An arginine on a strand near the start of the target chain was the hub of this site on RNA 2',3'-cyclic phosphodiesterase. A tyrosine and an aspartate of the starting minibinder both hydrogen-bonded to it. All structures and binding outcomes described here were computed, not measured.

Target sequence: MSEPKRLFFALELPEEVQQRIVDWRALSFPDDAGRPVAKANLHLTLAFLGEVSADKQRALAALAGRIRQPGFTLTLDDAGQWLRSRVVWLGTRQPPRGVLQLAGMLRAQAARSGCYQSPQPFHPHITLLRDARSAVPIPPPGFSWTFAVREFVLYESSFARGRTRYTALERYPFNEES

Starting binder: MIFKKLYKYASPAMKEFFKEVEKLKKKYAGNPKKLKILKELAHYRSLSYFNDPGALSPAEQIKLIKEELKKR

That arginine, target R6, met binder Y49 at the end of helix 3 and D52 in the following loop. Binder helix 1 lay against target Y116, while helix 3 ran past target R86 and D131. This binder was the first working design, against which variants were compared.

## Variant 1

With Y9M+Y49K+S57F, computed binding went down sharply, and no reliable pose emerged. Binder Y9 had rested on target Y116, S57 on target F159, and Y49 had hydrogen-bonded to target R6 and E51. Lysine beside an arginine may have been repelled, though any of the edits could have contributed.

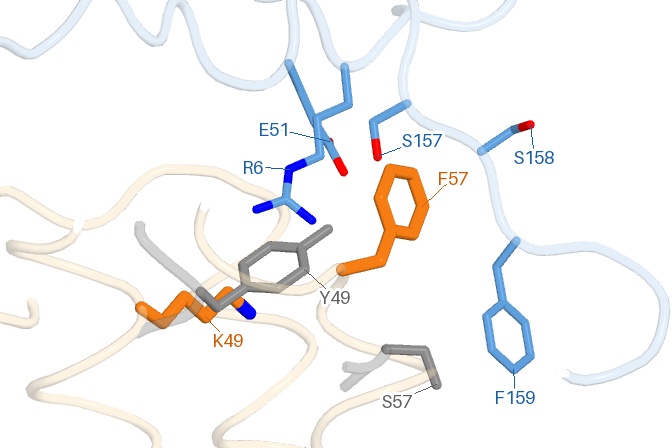
S57F and Y49K are shown with target R6, E51 and F159, with old side chains gray, new ones orange and target residues blue. Throughout, dashed lines are the polar contacts of just the one model drawn; some don't hold up in repeat predictions, and the text doesn't count them.

## Variant 2

Y49M+G54A+A55G was predicted to weaken binding greatly, leaving the binder's placement uncertain. Methionine lacked the ring and hydroxyl of binder Y49. The loop edits, at positions that had only grazed target R130 and T164, may also have changed the backbone's preferred shape.

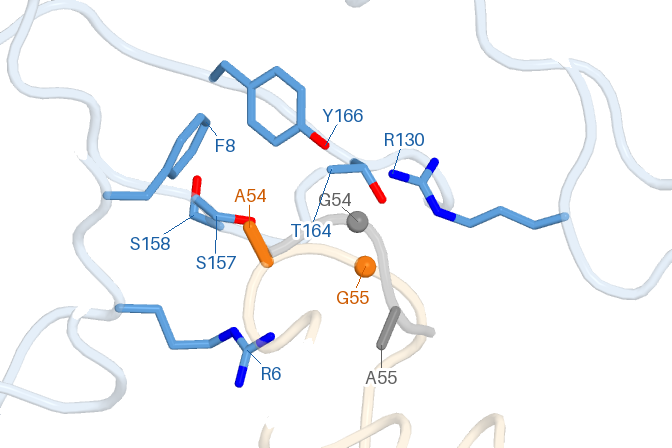
G54A and A55G are overlaid on the earlier pose near target R6, R130 and T164.

## Variant 3

The modelled interaction got much weaker with S11Y+Y49F+D52Y, and no dependable pose remained. The edits removed the Y49 hydroxyl and the D52 charge that had paired with target R130. A bulky ring also replaced binder S11, a hydrogen-bond partner of target E51.

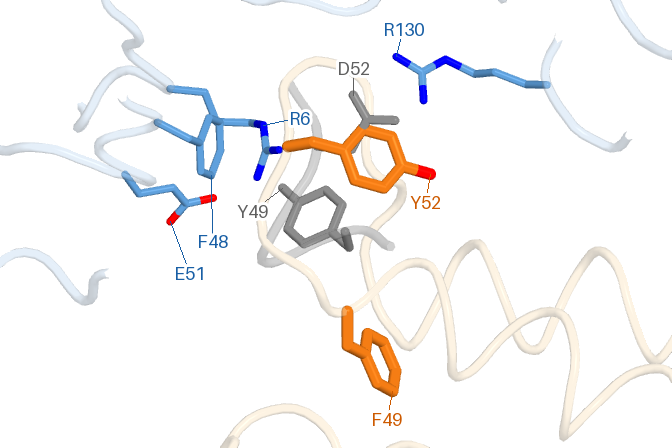
D52Y and Y49F appear with target R6, E51 and R130.

## Variant 4

L6A+R45A+A55I had a strongly negative predicted effect, with no settled pose. Alanines replaced the leucine touching target Y116 and the arginine paired with target D131. Isoleucine may also have crowded the loop near target R6.

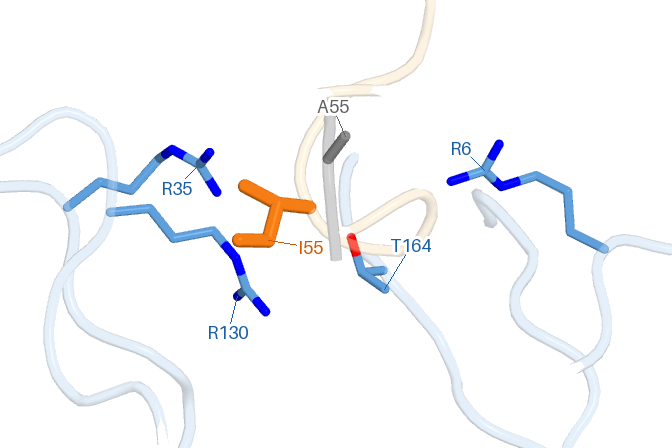
A55I is overlaid on the earlier pose beside target R6, R130 and T164.

## Variant 5

Computed binding fell steeply with L6I+Y9Q+R45D+F50Q. Of the three binder residues against target Y116, only position 9 stayed in contact, suggesting that this ring needed its hydrophobic cover. Reversing the charge at binder position 45 also ended the salt bridge to target D131.

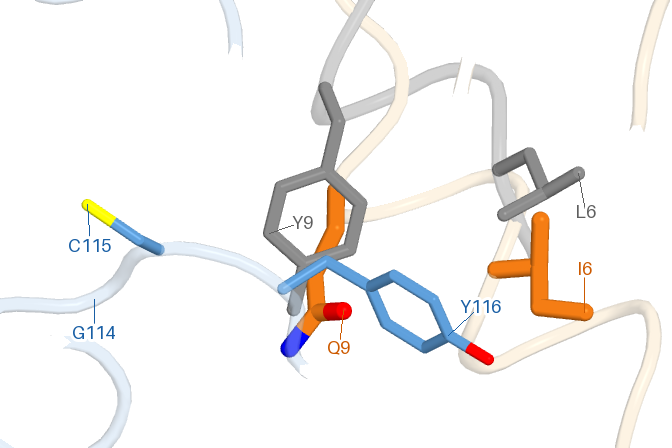
Y9Q and L6I are drawn with target G114, C115 and Y116.

## Variant 6

Y44H+G54A+L56M+S57V made the modelled interaction much weaker. The smaller ring of binder H44 kept the hydrogen bond to target D131 but lost target S85. Binder M56 traded target R35 for F159, and D52 stopped packing on target R130. A new backbone hydrogen bond from binder A54 to target T164 evidently did not compensate.

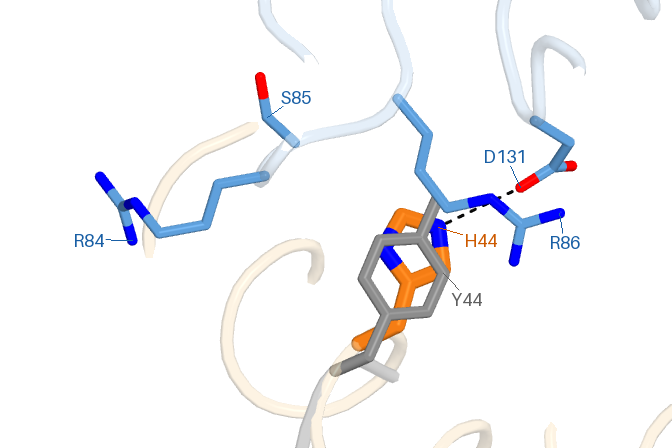
Y44H is shown with target S85, R86 and D131.

## Variant 7

For Y9T+F50Y+L56M, the predicted effect was negative. Binder M56 still touched target R35, but positions 9 and 50, and even the unedited L6, lost their packing on target Y116. Binder Y49 also lost a hydrogen bond to target R6. Uncovering Y116 was a plausible cause.

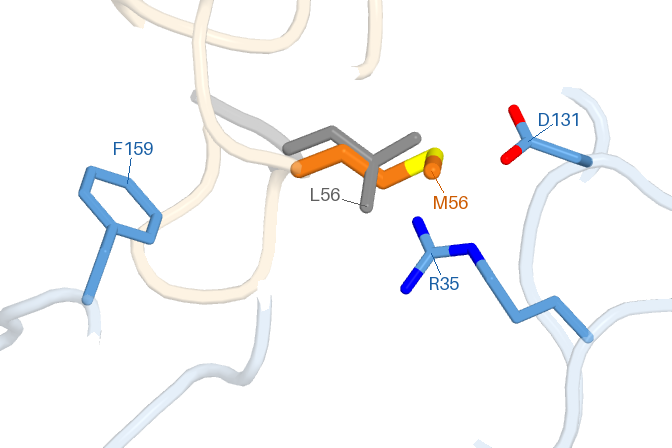
L56M appears with target R35, D131 and F159.

## Variant 8

S11P+L41D+P53E left computed binding about level, and was not adopted. Binder D41, on helix 3, formed salt bridges with target R86 and R133, while E53 reached further into the site to hydrogen-bond with target H43 and T45. However, binder P11 lost the hydrogen bond to target E51, and Y44 lost its bond to target D131. Gains and losses may have cancelled.

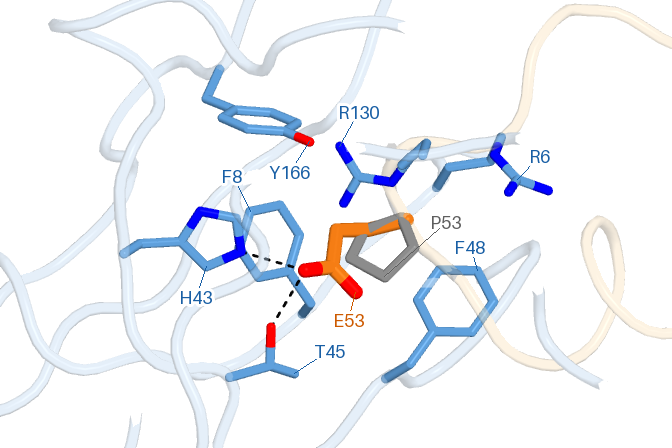
P53E is drawn with target F8, H43, T45 and F48.

## Variant 9

Y49L+D52N+P53A was predicted to weaken binding severely, and the model found no convincing pose. Besides losing the tyrosine, the binder lost the charge facing target R130 and the proline ring that had rested on target F8 and F48.

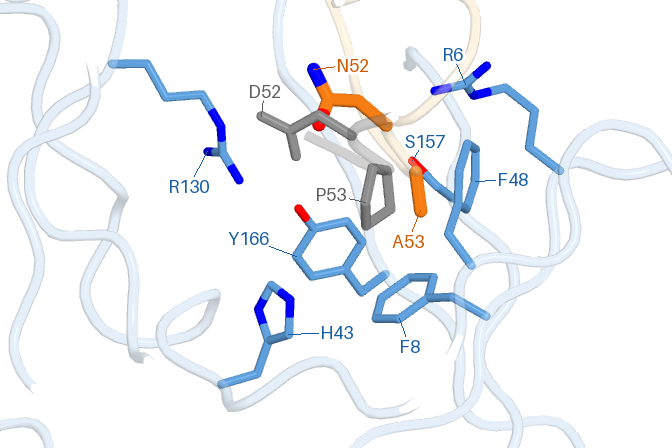
P53A and D52N are overlaid on the earlier pose near target F8, F48 and R130.

## Variant 10

Y44F+F50L+D52E+L56K sent computed binding far down, with the pose unresolved. Binder position 44 lost the hydroxyl available to target D131, and lysine brought positive charge to a position beside target R35. Glutamate kept the charge of binder D52, but may have been too long.

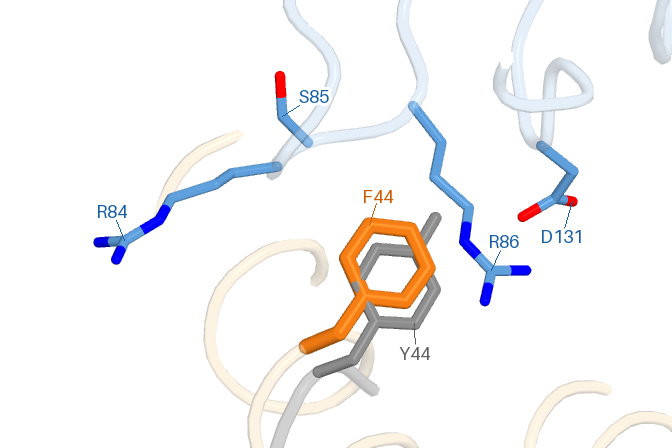
Y44F is shown with target S85, R86 and D131.

## Variant 11

The modelled interaction got weaker with L6Q+L41V+P53E. Binder E53 again hydrogen-bonded to target H43 and T45, but V41 made no lasting contact, and both Q6 and the unedited F50 left target Y116. Burying a carboxylate has a desolvation cost, which may have offset the new bonds.

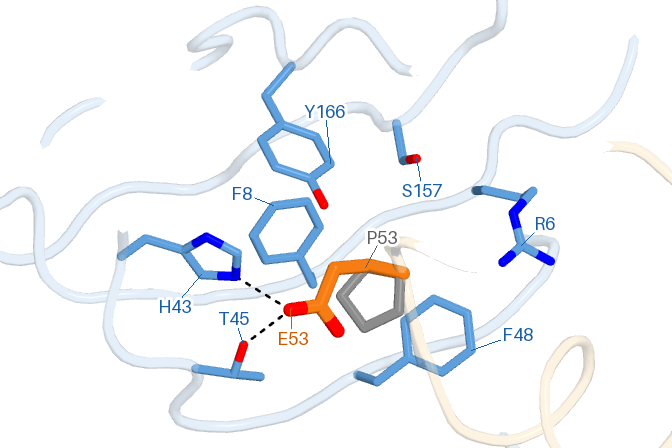
P53E appears with target H43, T45, F48 and Y166.

## Variant 12

The predicted effect of F50L+G54K+L56Y was heavily negative, and no trustworthy pose was found. Leucine offered target Y116 a smaller surface. Both loop edits added bulk, and lysine put positive charge where binder G54 had skimmed target R35 and R130.

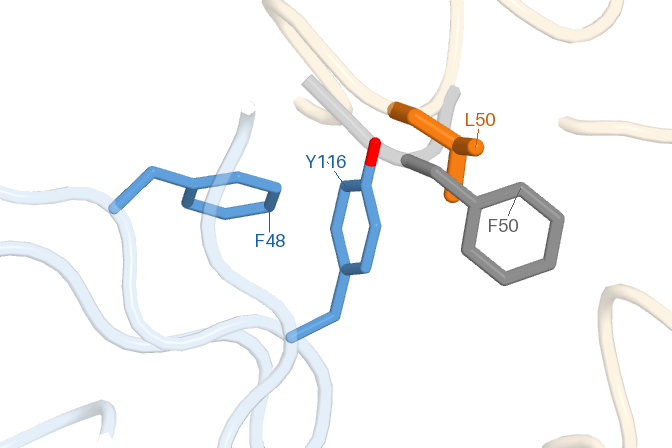
F50L is overlaid on the earlier pose beside target F48 and Y116.

## Variant 13

Computed binding went down with L41I+R45K+F50L. These conservative edits preserved their own contacts: binder K45 paired with target D131, L50 touched target Y116, and I41 still only brushed target R86. The visible loss was binder L6 leaving Y116, hinting that the residues around that ring fitted as a group.

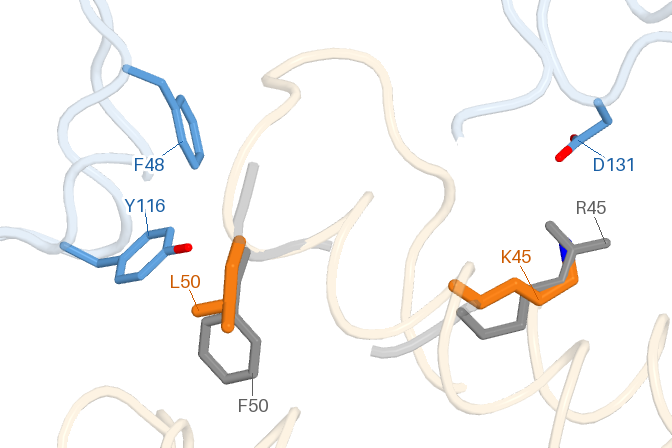
F50L and R45K are drawn with target F48, Y116 and D131.

## Variant 14

M1S+E40D+N51T+S57P was predicted to strengthen binding, and became the working design. Binder P57 kept the contact with target F159, and binder L56 and E60 joined it there. Proline may have stiffened the loop into a suitable shape, although its share was not isolated. Binder T51 remained at the fringe of target F48, Y116 and S118, while positions 1 and 40 made no lasting contact.

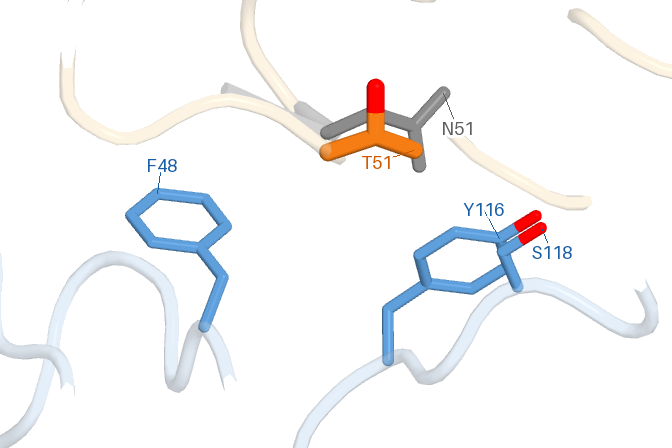
N51T is shown with target F48, Y116 and S118.

## Variant 15

Against this new working design, Y9W+S11H+G54Y+E60Y made the modelled interaction far weaker. Binder W9 gained a hydrogen bond to the backbone of target G114, but H11 lost the one to target E51, and Y60 left target F159. Binder Y54 pressed on target R130 and T164, giving up glycine's backbone bond to target Y166. Larger rings apparently fitted poorly overall.

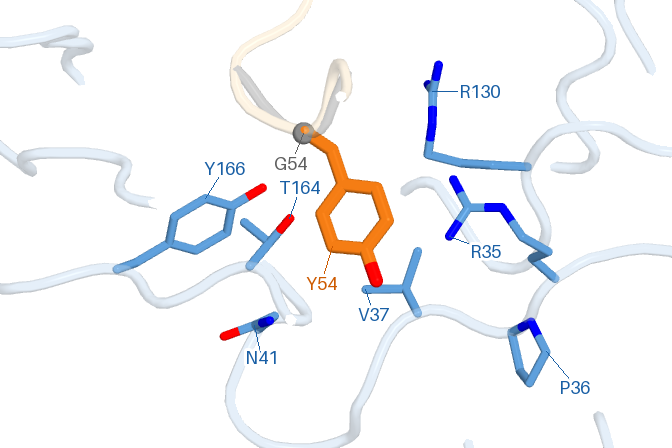
G54Y appears with target R130, T164 and Y166.

## Variant 16

Computed binding went up with L41D+S46A+K63A, and all three edits were carried forward. Where leucine had hardly reached target R86, binder D41 bridged both R86 and R133. This came despite binder R45 lying close to those like charges, and Y44 exchanging its hydrogen bond to target D131 for packing. The salt bridges were a likely source of the gain, but the two alanines, though out of contact, could have stabilized their helices.

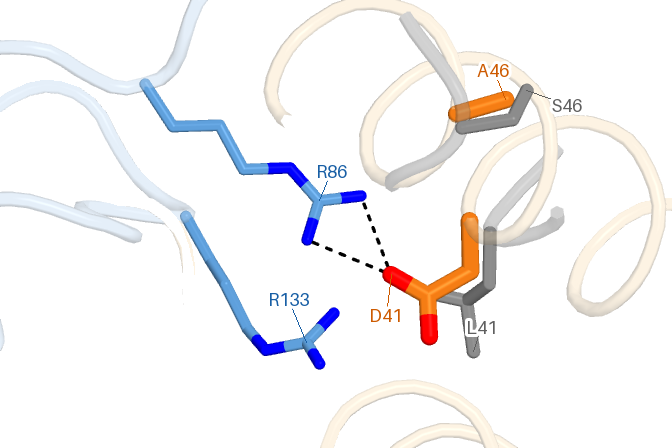
L41D and S46A are drawn with target R86 and R133.

## Variant 17

R45W+D52P+P53F was predicted to weaken binding markedly, and the pose shifted. Binder P52 took over the place of P53 on target F8 and F48, while F53 lay against target V37, H43, T127 and R130. The salt bridges to target R130 and D131 disappeared, as did the side-chain contacts of binder Y49 with target R6 and E51. New packing seemingly could not replace this polar network.

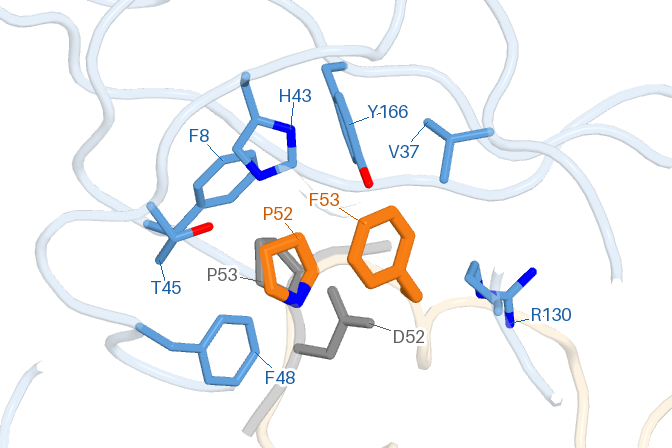
P53F and D52P are shown with target F8, H43, F48 and R130, with the old binder overlaid on the new pose.

## What the target wanted

The best design was variant 16, carrying M1S+E40D+L41D+S46A+N51T+S57P+K63A. Its modelled interface was well defined, and it was predicted to bind better than the start.

Final binder: SIFKKLYKYASPAMKEFFKEVEKLKKKYAGNPKKLKILKDDAHYRALSYFTDPGALPPAEQIALIKEELKKR

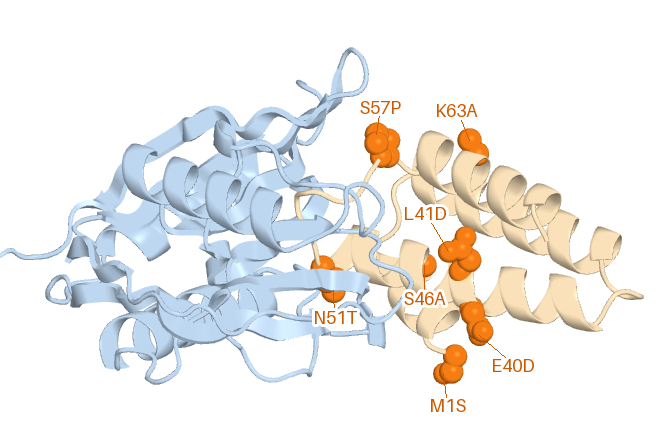
The whole final complex is shown with the target pale blue, the binder pale orange and the changed side chains as orange spheres.

The predictions favored keeping binder Y49, whose ring and hydrogen bonds suited target R6 and E51, and the short acid D52 against target R130. Every variant replacing either lost or shifted its pose, though always alongside other edits. They also favored hydrophobic binder L6, Y9 and F50 around target Y116, a small hydrogen-bonding S11 at target E51, and Y44 and R45 at target D131.

In the binder loop, the preferred pattern was P53 on target F8 and F48, small residues at 54 and 55, and L56 and P57 on target F159. Acids suited target R86 and R133, with binder D41 reaching both and E68 also pairing with R133. The predictions argued against polar replacements around target Y116, bulk at binder positions 54 and 55, and new positive charge facing the target's arginines.